# Tuning a nanobody against a YlxR domain-containing protein

The target is a YlxR domain-containing protein from Bacillota: MRNKKIPLRKCIITGERLPKGELLRIAYSKDGALTIDPTGKAPGRGFYIVKSVEACEKAKKKNAIFHQLKMPEQESFYDELIAYVKSLEESTNG

The starting nanobody, numbered sequentially along its chain: QLQLQESGPGLVKPSETLSLTCTVSGGSLLSAGSVWSWIRQPPGKGLEWIGHILFNEHPNYNPSLKNRVTISVDTSKNQFSLKLSSVTAADTAVYYCARDDANLGDEESRGQGTLVTVSS

All structures and binding changes here are computed predictions, not measurements.

## CDR2 and the neighbouring loops

The starting design is our reference, and the first mutant carries F55H in CDR2. Binder F55 rests against the target's helical residues Y84, S87 and L88. Predicted affinity worsens sharply. The mutant cannot be placed reliably on the target, so there are no new contacts to read; in this background, a smaller, more polar ring may supply too little packing.

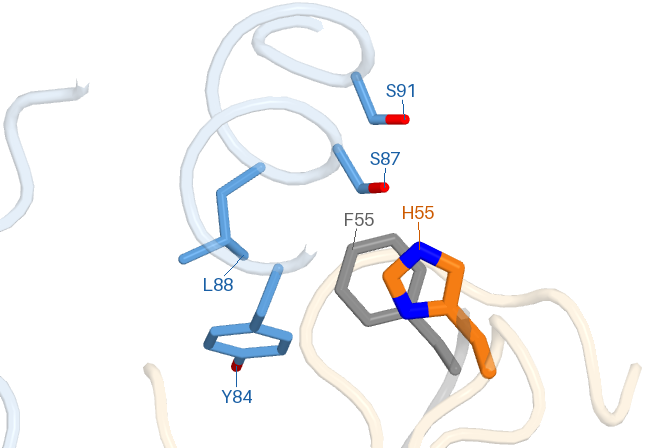
F55H laid onto the reference pose, with the old side chain gray, the new one orange, and target Y84, S87, L88 and S91 blue. Each close-up shows one of several predicted models, with close polar atoms joined by dashes; a bond that most other predictions lack is treated as absent in the text.

D100E lengthens a CDR3 residue that touches target T39 and forms a salt bridge with target K41. The modelled grip loosens greatly, and no dependable pose emerges. Keeping the negative charge is apparently not enough.

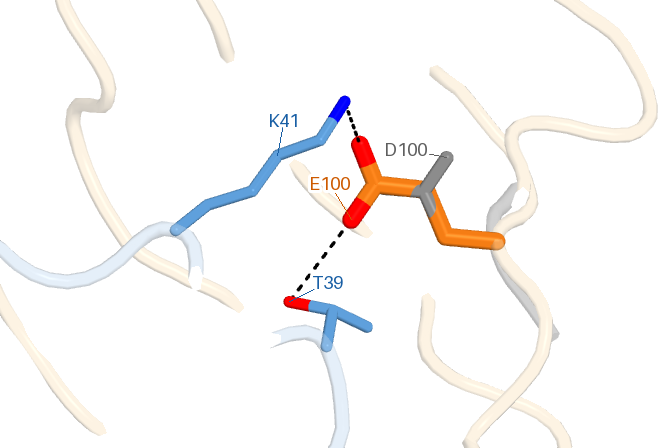
D100E beside target T39 and K41.

G33L/F55I adds a side chain to a CDR1 glycine that grazes target L88 and replaces the ring lying on the target helix. Predicted binding heads steeply downward. The placement is uncertain, and neither mutation can be blamed separately.

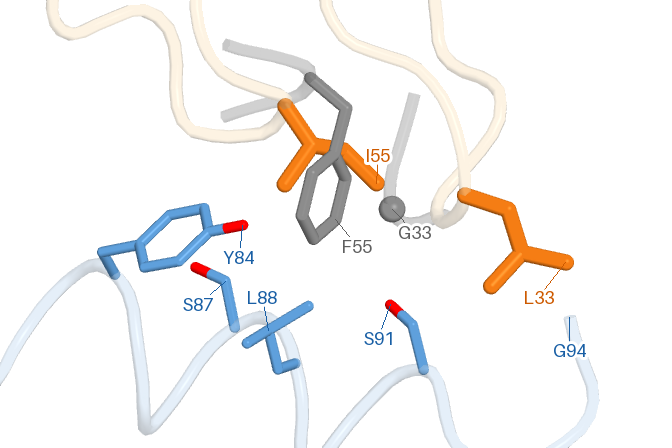
G33L/F55I laid onto the reference pose, near target Y84, S87 and L88.

H58R/N60Q lengthens two CDR2 residues, which contact target E80 and T35 respectively. The computed verdict is a heavy loss. Arginine could in principle pair with glutamate, but no credible complex supports that pairing.

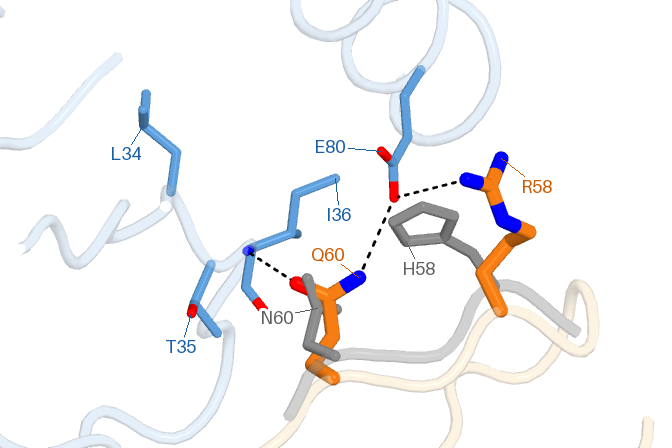
H58R/N60Q with target T35, I36 and E80.

L54W enlarges the CDR2 leucine nestled among target I36, P38 and Y84. With it in place, the binder is predicted to fall far short of the reference. Its pose is unresolved, possibly because tryptophan is too bulky for this hydrophobic patch.

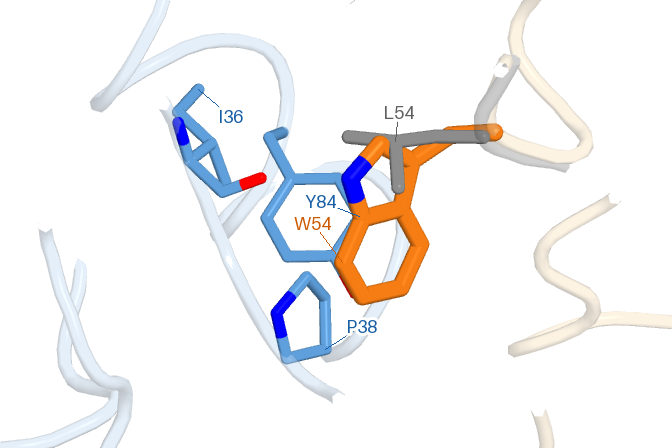
L54W overlaid on the reference pose, with target I36, P38 and Y84.

H58T puts a short hydroxyl-bearing side chain where the binder's histidine meets target E80. In the prediction, this looks like a much worse binder than the reference. No clear pose remains, so this background may depend on the histidine's reach or its effect on loop shape.

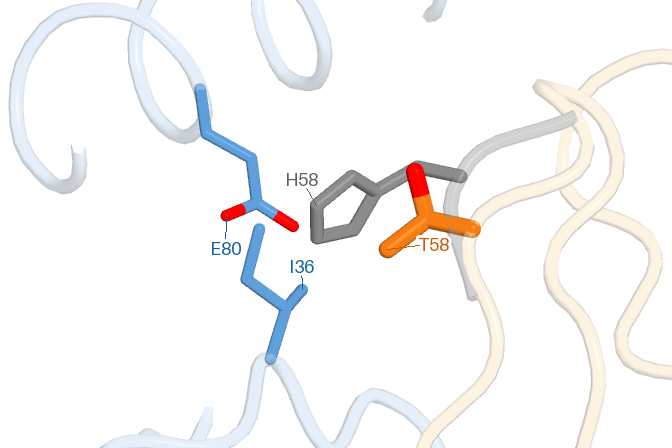
H58T near target I36 and E80.

H52T replaces the CDR2 histidine that hydrogen-bonds to the backbone of target I36, in a strand. Expected affinity drops a long way. The geometry is uncertain, but threonine may be too short to reach that backbone.

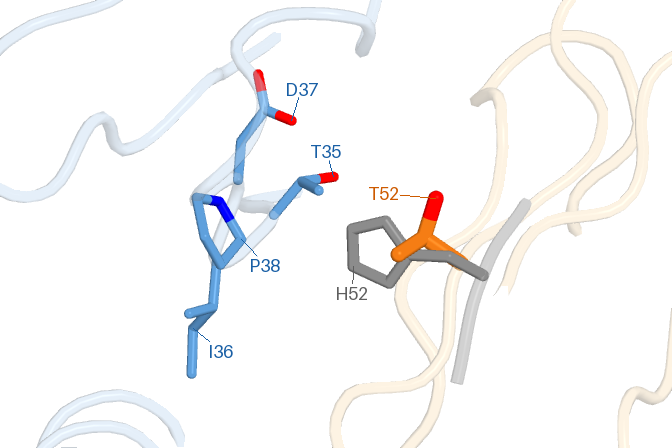
H52T overlaid on the reference pose, beside target T35, I36, D37 and P38.

L54S puts a small polar residue in place of the leucine touching target I36, P38 and Y84. The predicted hold slackens severely, with no trustworthy placement. Serine probably leaves the nonpolar patch poorly covered.

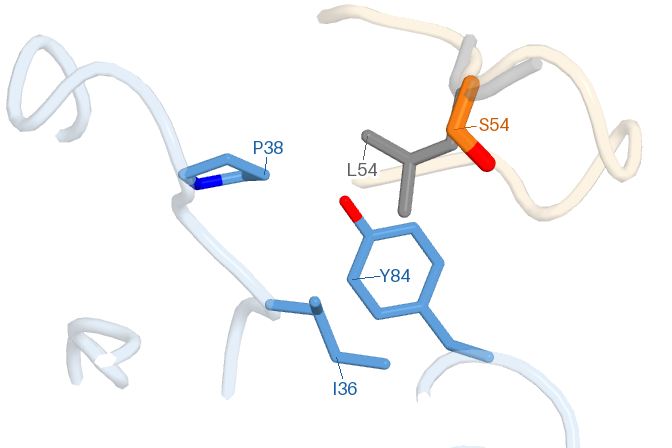
L54S on the reference pose, with target I36, P38 and Y84.

F55Y adds a hydroxyl to the ring that contacts target Y84, S87 and L88. Modelled binding moves sharply down. There are no reliable contacts to explain this, though the longer side chain may fit poorly against the helix.

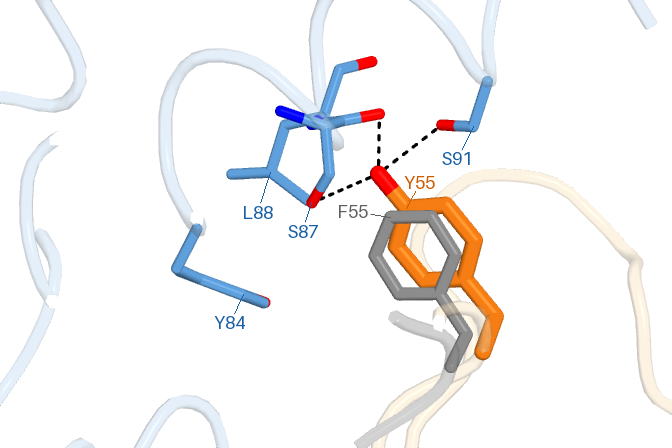
F55Y beside target Y84, S87, L88 and S91.

H58S trims the binder side chain next to target E80. The prediction is a large loss, without a settled pose. As with threonine, a hydroxyl does not seem to stand in for histidine in this setting.

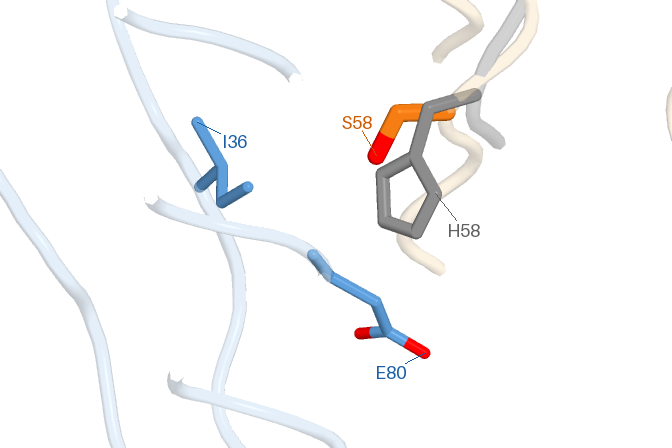
H58S on the reference pose, near target I36 and E80.

L54I/F55V alters two neighbours that share target Y84 and together cover target I36, P38, S87 and L88. With both mutations, the binder is expected to trail the reference badly, and its position is unclear. Both new residues are hydrophobic but branch close to the backbone, which suggests that shape matters too.

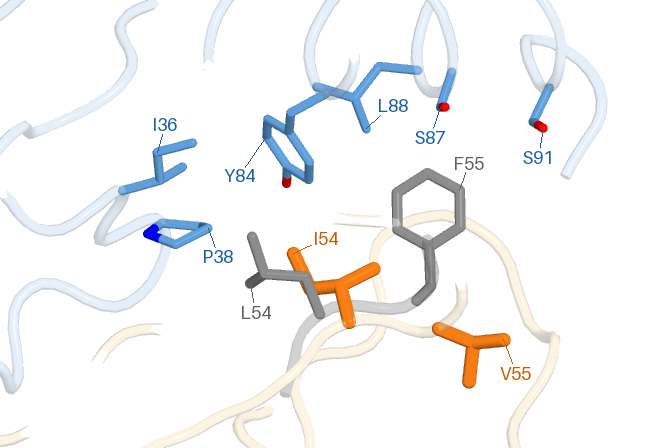
L54I/F55V laid onto the reference pose, with target I36, P38, Y84, S87 and L88.

H58N swaps the ring beside target E80 for an amide. The mutant models as a far poorer binder than the reference, with no convincing complex. Asparagine can mimic some of histidine's hydrogen bonding, but that appears insufficient here.

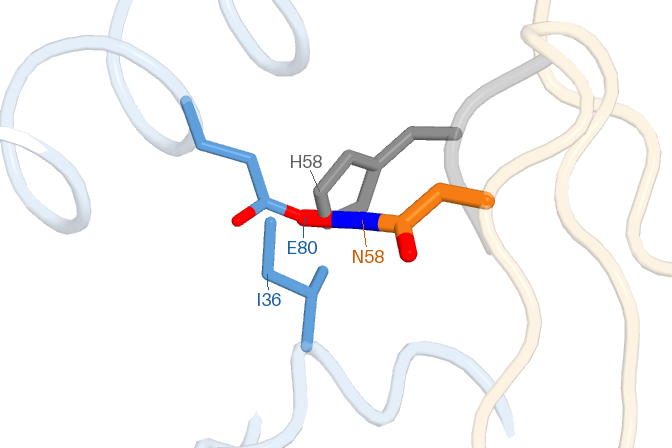
H58N with target I36 and E80.

## Around target P38

A102M extends a small CDR3 residue that sits against target P38. Computed affinity falls steeply. No firm pose is found; perhaps methionine needs more room than this site offers.

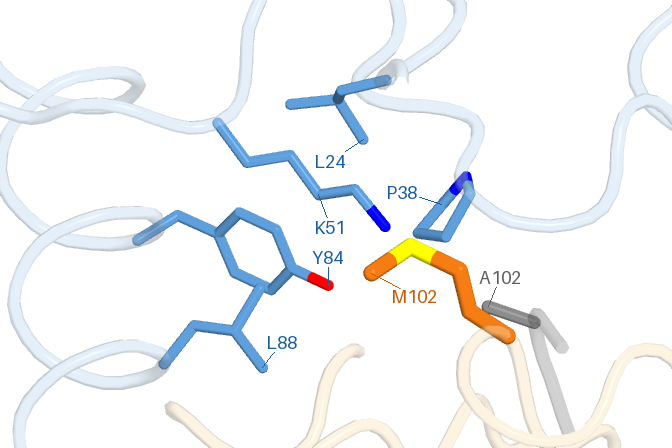
A102M among target L24, P38, K51, Y84 and L88.

L54F brings an aromatic ring to the leucine's site between target I36, P38 and Y84. The predicted grip weakens drastically, and the placement is doubtful. With larger and smaller replacements both faring badly, leucine's particular size seems to suit the patch. The starting design is still the reference.

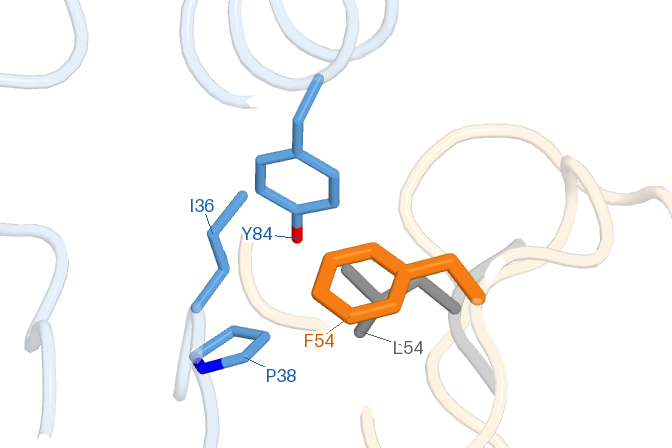
L54F beside target I36, P38 and Y84.

## Along the target's C-terminal helix

A32V adds two methyl groups to a CDR1 alanine that only brushes target S91. Predicted binding moves upward, and this mutant becomes the reference. Binder V32 now sits against target S91, so the added bulk probably turns a glancing contact into a useful one.

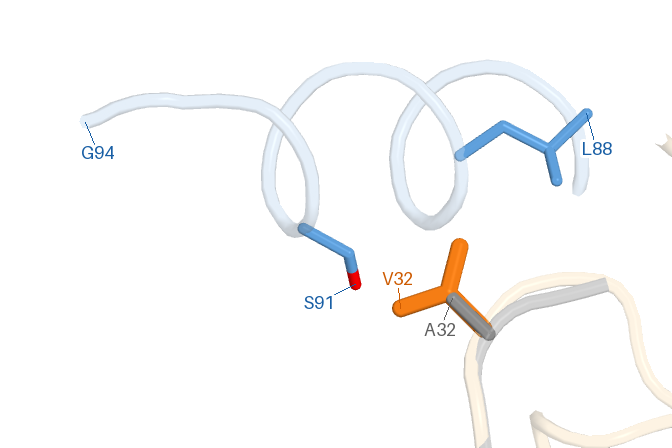
A32V near target L88, S91 and G94.

F55H is now tried alongside A32V, again replacing the phenylalanine on target Y84, S87 and L88. The computed verdict is a gain, making A32V/F55H the reference. Binder H55 stays against target Y84 and L88 and forms a hydrogen bond to target S87, while binder V32 picks up contact with target L88.

Histidine plausibly suits this mixed surface because it offers both a flat ring and a polar nitrogen. Yet the same mutation was a large predicted loss in the starting design. The only difference is binder V32, which may supply the hydrophobic support that the smaller ring needs.

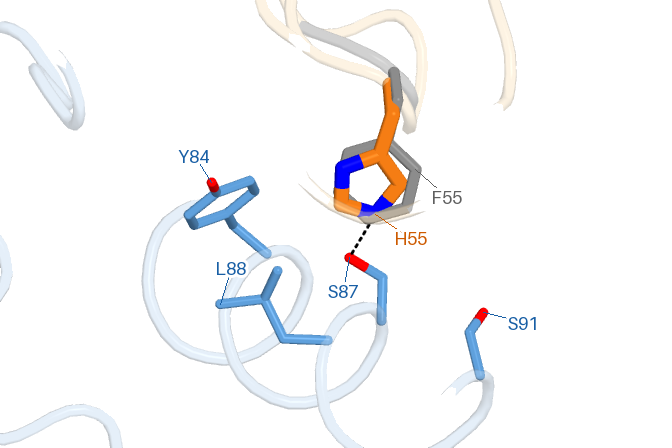
F55H in the A32V background, with target Y84, S87, L88 and S91.

## The target's K41 loop and adjoining strand

D100L removes the charge from the CDR3 aspartate that touches target T39 and pairs with target K41. With leucine in place, the binder is predicted to roughly match the reference, so the mutation is not carried forward. Binder L100 contacts both target residues but makes no salt bridge.

That bridge seems dispensable here, perhaps because nonpolar contact compensates. The contacts do not explain why glutamate fared so much worse, and the two mutations were tried in different backgrounds.

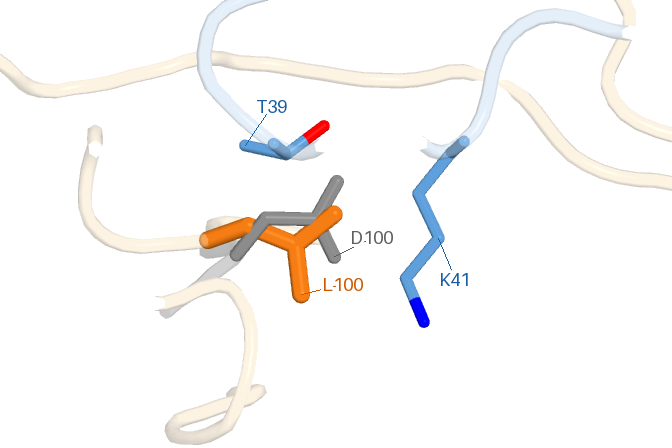
D100L beside target T39 and K41.

H58T/N60G shrinks two CDR2 residues. In the reference, binder H58 touches and hydrogen-bonds to target E80, while binder N60 lies against target T35 and I36 and hydrogen-bonds to the latter's backbone. The mutant looks like a better binder in the prediction and becomes the reference.

Binder T58 still contacts target E80, binder G60 only skims target T35, and both hydrogen bonds are gone, so these contacts do not explain the gain. Glycine might let the backbone settle more comfortably. However, the earlier H58T mutant also lacked A32V/F55H, so neither new mutation can take the credit alone.

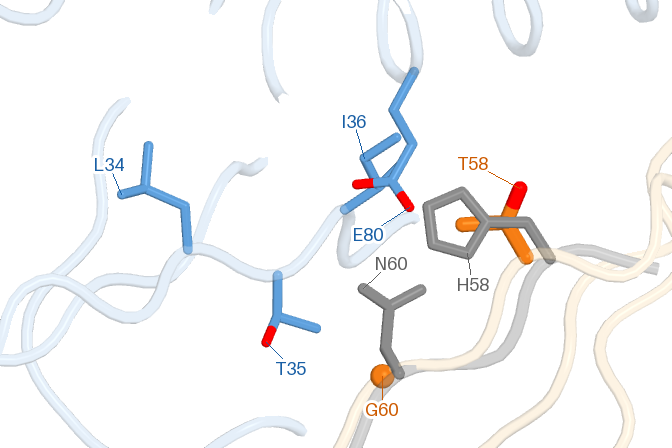
H58T/N60G with target T35, I36 and E80.

## What this target wants

The best design overall is A32V/F55H/H58T/N60G, with a confidently modelled interface and far better predicted binding than the start: QLQLQESGPGLVKPSETLSLTCTVSGGSLLSVGSVWSWIRQPPGKGLEWIGHILHNETPGYNPSLKNRVTISVDTSKNQFSLKLSSVTAADTAVYYCARDDANLGDEESRGQGTLVTVSS

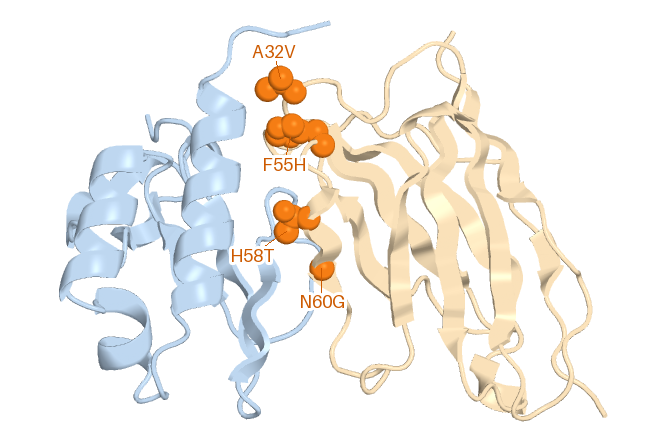
The final complex, with the target pale blue, the binder pale orange and the mutated side chains as orange spheres.

At the centre of the interface, the predictions favor keeping binder L54 against target I36, P38 and Y84, and binder H52 bonded to the backbone of target I36. Along the helix, they favor a pair: a small hydrophobic valine at binder position 32 against target L88, and a histidine at 55 that both packs and hydrogen-bonds to target S87. With that pair present, they also favor the compact combination of binder T58 and G60.

The target loop from P38 to P43 is covered by binder V35, W49 and N62, none of which was varied. Binder D100 and E108 offer acidic partners to target K41, although leucine at 100 is predicted to serve about as well.

In the starting background, the predictions disfavor larger or polar residues at binder position 54, threonine at 52, tyrosine at 55, glutamate at 100, methionine at 102 and lone small replacements at 58. Those warnings depend on context: F55H and H58T each fare badly alone, yet both belong to the design with the best predicted binding.